Client: The target is a Defective in cullin neddylation protein from Helotiales, a group of fungi, and the chain may be just one domain of it. The binder is a nanobody, and both chains are numbered straight through from their first residue.
Target sequence: MPPNGQQRSMLNEFMQITGVSERNALKILKSAGWKLETACDSFFQGNGTPAQAKEKESLTRLFESYRTSNDDADMVGVDGTMKYFGDDLGINLEGVEFLIPCEIIQVPSIGEMTKDGFVEGWKNLGLDTLPKQKEYISKAKDSLSTDVDLFKRVYKHTFVCAREKGQKALSLELASVYWELLFNSPGRTWKTGSTDWIKLWLEFLGQNWKKSVNKDLWNQTYQFHAKTVEDESLSFWTEDSAWPSVIDEFVAWVKKNRGDSEEVGETMETD
Starting nanobody: EVQLVESGGGLVQAGGSLRLSCVASGINIKTNLMAWYRQPPGNERDWVATIYFFLTRYADSVKGRFTVSRDNAKNTLYLQMNSLEPEDTATYYCWDEANDIWGQGTLVTVSS
Where does the nanobody sit?

Consultant: On a mostly greasy patch of the target edged with acids. In CDR1, the binder's Lys30 touches the target's Val78 and pairs with its Asp79, Thr31 also meets Val78, and Leu33 lies against Glu173 and Leu174. In CDR2, Tyr52 covers Leu174 and Tyr178, Phe53 meets Met82 and Ile110, and Phe54 rests on Leu93 and Glu94. Leu55 sits among Glu94, Phe98, Val177 and Leu181, while Arg57 contacts Ser176 and Val177 and forms a salt bridge with Glu180. In CDR3, Trp95 leans on Glu173, and Glu97 hydrogen-bonds to Ser171 despite the nearby acids Glu164 and Glu173. The structures and the verdicts below are all a model's predictions; nothing has been measured, and real binding is unknown.

Client: The first candidate is E97D, in CDR3. Is its effect on binding an increase, a decrease, or no change?

Consultant: Unchanged, by prediction, so the running best stays the starting design. The binder's Asp97 keeps the hydrogen bond to the target's Ser171 and still sits near Glu173, though no longer near Glu164. The likely reason is that the shorter side chain preserves both the acid and its key contact.

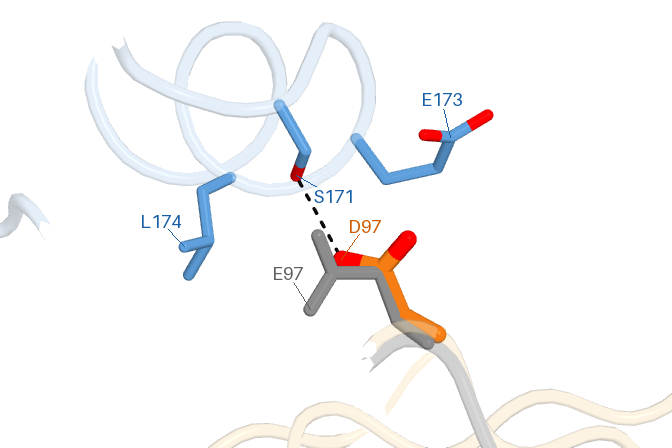
Close-up of E97D, with the old side chain in gray, the new one in orange and the target's Ser171, Glu173 and Leu174 in blue. Each close-up shows one of several predicted models, with close polar atoms joined by dashes; some don't hold up in repeat predictions, and the text doesn't count them.

Client: Next is R57K, in CDR2. What is its impact on binding strength?

Consultant: Predicted binding strength decreases, by a large margin, and the mutation is dropped. Arg57 had its salt bridge to the target's Glu180 and its contacts with Ser176 and Val177. With Lys57 the model settles on no reliable placement, so there are no new contacts to compare. Lysine keeps the positive charge, which suggests that charge alone is not enough here.

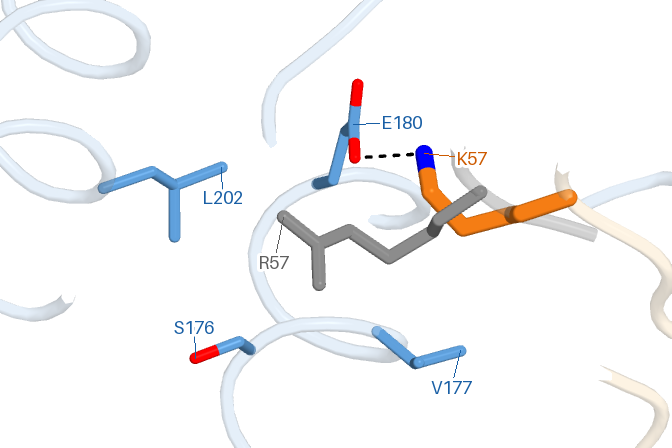
Close-up of R57K, with the target's Ser176, Val177, Glu180 and Leu202.

Client: Then L55E, also in CDR2. Is it likely to be harmful to binding?

Consultant: Yes, likely harmful, and severely so in the prediction; the running best is unchanged. The binder's Leu55 sat against the target's Phe98, Val177 and Leu181, with Glu94 alongside. The model gives no trustworthy pose for Glu55. A plausible reason is that a negative charge suits neither the greasy residues nor the neighboring acid.

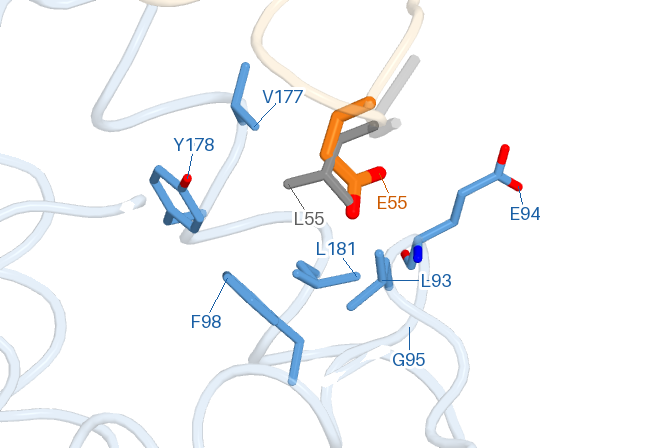
Close-up of L55E, with the target's Leu93, Glu94, Gly95, Phe98, Val177, Tyr178 and Leu181.

Client: What about L55F, which keeps that position greasy? Does your best estimate say it strengthens, weakens or preserves binding?

Consultant: Weakens, by this estimate, and again by a lot, so Leu55 stays. The pose is unreliable once more, so the contacts can't show what goes wrong. Since phenylalanine is greasy too, its larger size is the likelier problem among Glu94, Phe98, Val177 and Leu181.

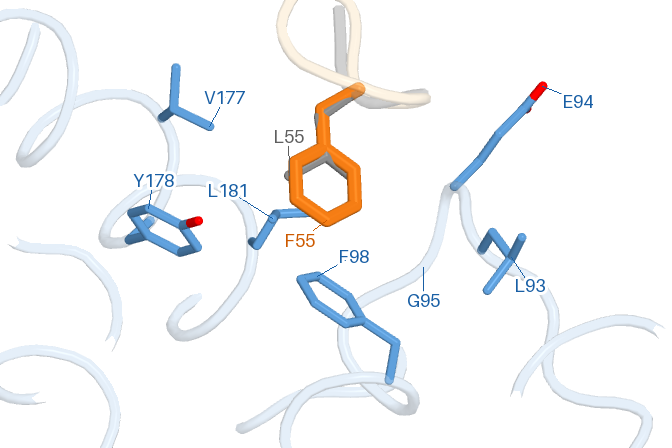
Close-up of L55F, with the target's Leu93, Glu94, Gly95, Phe98, Val177, Tyr178 and Leu181.

Client: Moving one residue back in CDR2, how would you describe the impact of F53I?

Consultant: Negative, most likely, with a large predicted loss; it is not carried forward. Phe53 touched the target's Met82 and Ile110, and Ile53 keeps only Ile110. The surroundings change too: the binder's Phe54 shifts from Glu94 toward Met82, Phe98 and Ile110, Leu55 leaves Glu94, and Glu97 loses its hydrogen bond to Ser171. Isoleucine is smaller and not aromatic, so it probably covers this patch less well.

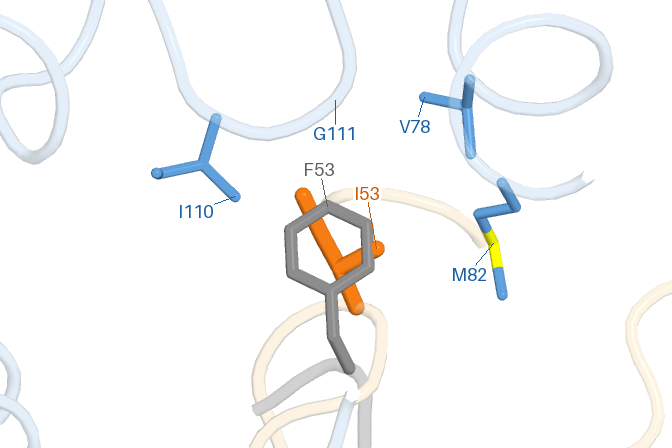
Close-up of F53I, with the target's Val78, Met82, Ile110 and Gly111.

Client: And F53V, at the same position? Increased, decreased, or unchanged?

Consultant: Decreased, with another large predicted drop, and the running best stands. Val53 also holds the target's Ile110 but not Met82, and the neighboring contacts rearrange just as they do with isoleucine. The shared pattern fits the same inference: a small aliphatic side chain is a poor substitute for the aromatic ring.

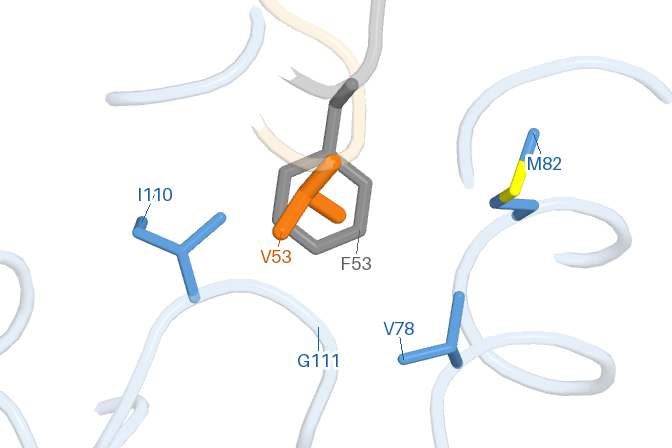
Close-up of F53V, with the target's Val78, Met82, Ile110 and Gly111.

Client: Back to position 57 with R57W. What does it do to binding strength?

Consultant: Binding strength decreases, again greatly, in the prediction, so Arg57 is retained. Tryptophan is large and aromatic but carries no charge to pair with the target's Glu180. That loss is a reasonable suspect, though the model offers no dependable pose to confirm it.

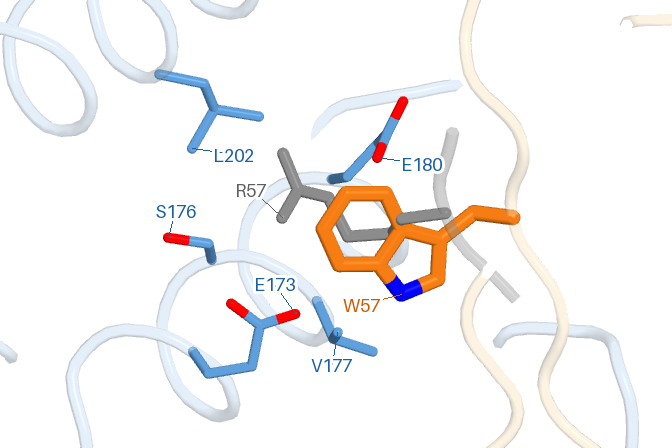
Close-up of R57W, with the target's Glu173, Ser176, Val177, Glu180 and Leu202.

Client: The next candidate is F54Y, in CDR2. Is it likely to be harmful?

Consultant: No, likely beneficial: predicted binding improves, and F54Y joins the running best. Tyr54 keeps Phe54's contacts with the target's Leu93 and Glu94 and adds Met82. That extra contact can't take the credit alone, because Phe54 also gained it in E97D, with no benefit. Tyrosine's hydroxyl may suit the polar surroundings near Glu94 while the ring is kept.

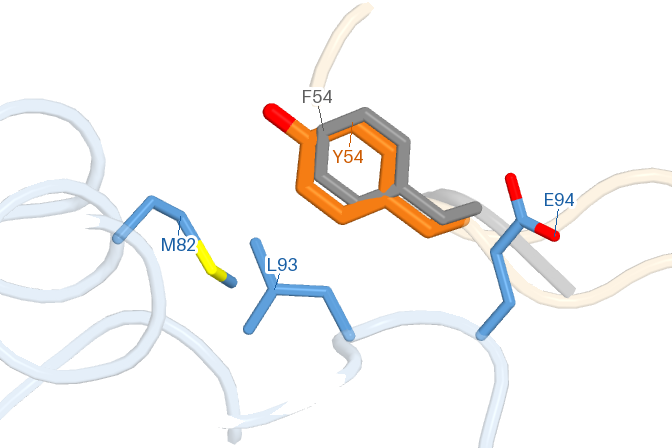
Close-up of F54Y, with the target's Met82, Leu93 and Glu94.

Client: On that design, R57M. Does it strengthen, weaken or preserve binding?

Consultant: Weakens, by this estimate, and heavily, so the running best keeps Arg57. Methionine is long and flexible but uncharged, so it can't form the salt bridge to the target's Glu180. The pose is again too uncertain to show which contacts survive, but the result fits a need for arginine's charge as well as its length.

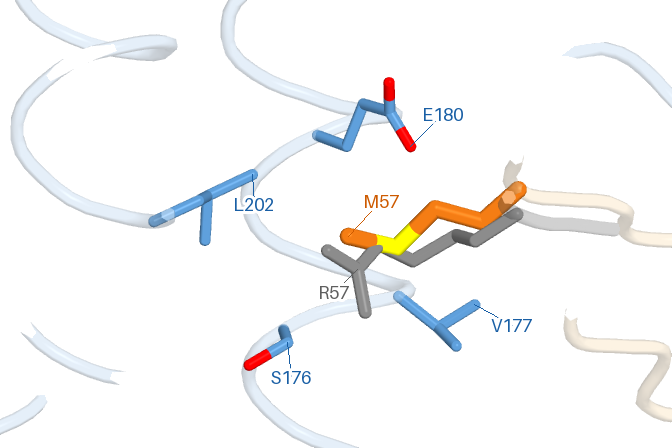
Close-up of R57M, with the target's Ser176, Val177, Glu180 and Leu202.

Client: Now E97S, in CDR3. It removes a negative charge that sits near the target's acids. How would you describe its impact?

Consultant: Negative, most likely: a clear predicted loss, though not among the largest, and it is set aside. Ser97 escapes the like charges but has only faint contact with the target's Ser171 and Glu173, and the hydrogen bond to Ser171 is gone. Aspartate kept that bond and held its rank, so the bond probably matters more than relief from repulsion.

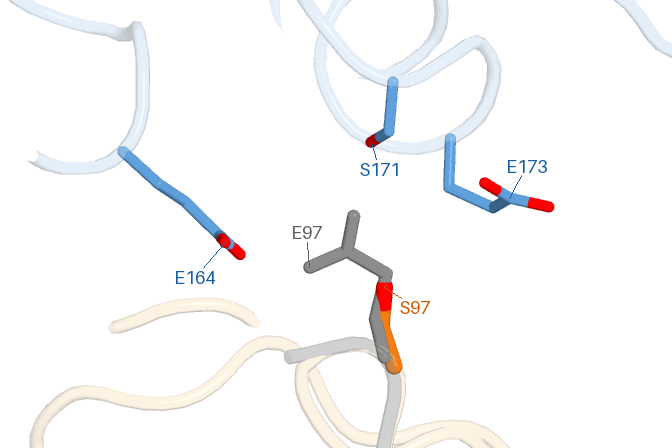
Close-up of E97S, with the target's Glu164, Ser171 and Glu173.

Client: In CDR1, L33I. Increased, decreased, or unchanged?

Consultant: Decreased, by a wide predicted margin, leaving the F54Y design as the running best. Leu33 rested on the target's Glu173 and Leu174. Isoleucine is just as greasy, so its different branching is the natural suspect, but without a reliable pose the contacts don't settle it.

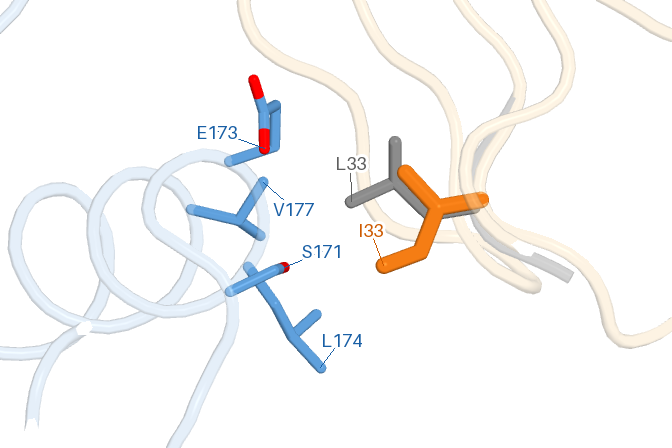
Close-up of L33I, with the target's Ser171, Glu173, Leu174 and Val177.

Client: Also in CDR1, K30F, which trades a charge for an aromatic ring. What is the impact on binding strength?

Consultant: Predicted binding strength increases, and K30F joins F54Y in the running best. Lys30 touched the target's Val78 and paired with Asp79. Phe30 gives up that salt bridge, keeps Val78 and adds Met82. Nearby, the binder's Phe53 leaves Val78 and Glu97 gains packing on Ser171. Greasy contact with Val78 and Met82 seems to be worth more here than the charge pair.

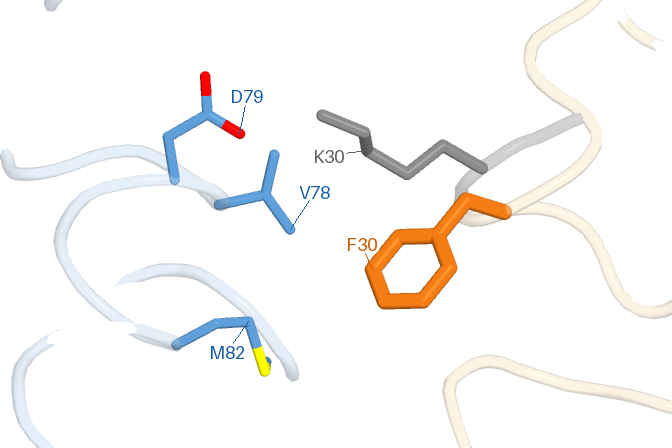
Close-up of K30F, with the target's Val78, Asp79 and Met82.

Client: Does the new background change the answer for L33I? Is it likely to be harmful there?

Consultant: Yes, likely harmful, and the predicted loss is again large, so Leu33 stays. This time there are contacts to read: Ile33 still meets the target's Leu174 but loses Glu173, and the binder's Glu97 loses both its hydrogen bond and its packing on Ser171. A new salt bridge from the binder's Lys63 to Glu180 does not make up for it. Isoleucine's branching probably fits this spot less well.

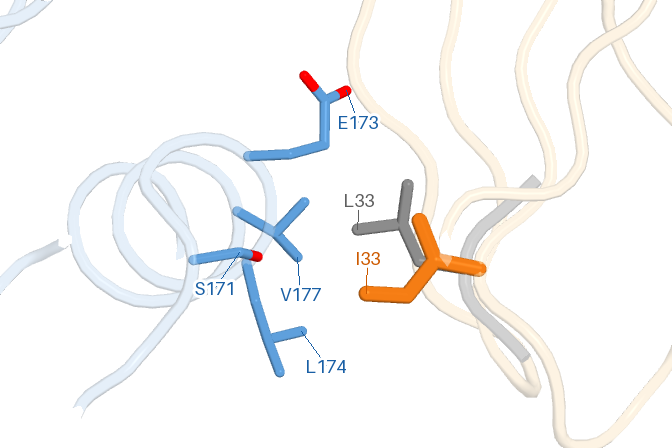
Close-up of L33I on the design carrying F54Y and K30F, with the target's Ser171, Glu173, Leu174 and Val177.

Client: In CDR2, Y52H. Your best estimate: strengthens, weakens or preserves?

Consultant: Strengthens, by this estimate, and Y52H is carried forward. His52 keeps Tyr52's contacts with the target's Leu174 and Tyr178 and adds a hydrogen bond to Tyr178. Elsewhere, the binder's Tyr54 lets go of Met82, and Glu97 is no longer close to Glu173. Histidine is smaller and more polar but still aromatic, so the new bond is a likely contributor, though the eased charge clash could also help.

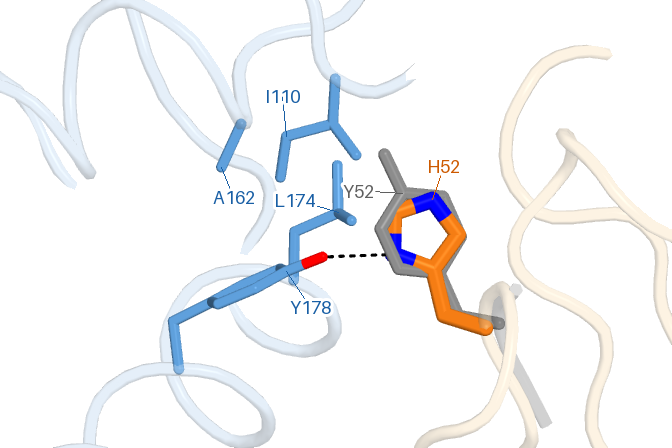
Close-up of Y52H, with the target's Ile110, Ala162, Leu174 and Tyr178.

Client: Which design comes out on top overall?

Consultant: The one carrying K30F, Y52H and F54Y, which is predicted to bind far better than the starting nanobody.
Final design: EVQLVESGGGLVQAGGSLRLSCVASGINIFTNLMAWYRQPPGNERDWVATIHFYLTRYADSVKGRFTVSRDNAKNTLYLQMNSLEPEDTATYYCWDEANDIWGQGTLVTVSS

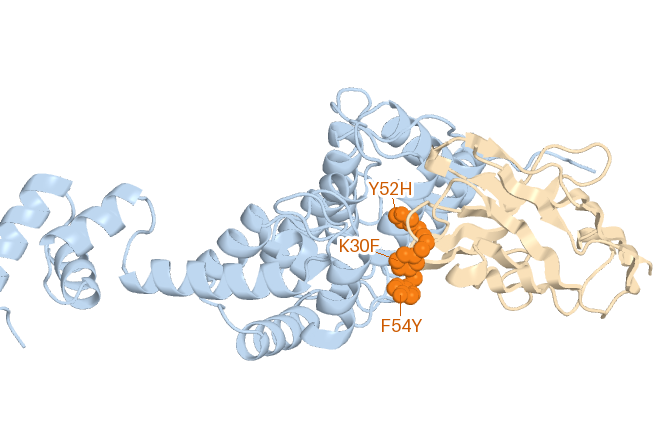
The whole final complex, with the target in pale blue, the binder in pale orange and the side chains that differ from the start as orange spheres.

Client: So what does this target want from a binder?

Consultant: The predictions favor a greasy, closely fitted center with a few well-placed polar contacts. Leu55 and Leu33 look least replaceable at the center: position 55 tolerates neither a charge nor a larger ring, and position 33 rejects even isoleucine, on two backgrounds. Position 53 wants phenylalanine's ring over Met82 and Ile110, not a small aliphatic side chain.

Position 57 wants arginine facing Glu180, since lysine, methionine and tryptophan all fall far behind. Position 97 wants an acid that can hold Ser171; aspartate serves about as well as glutamate, while serine does not.

The gains come from aromatic side chains: phenylalanine at 30 against Val78 and Met82, tyrosine at 54 beside Leu93 and Glu94, and histidine at 52 on Leu174 and Tyr178. Each was compared with only one alternative, and K30F and Y52H were tried only after earlier gains were in place, so their benefit on other backgrounds is open. Thr31 and Trp95 also touch the target but were never varied.

The things to avoid are a negative charge near Glu94, trimming the ring at 53, and assuming that a similar side chain will do at 33 or 57.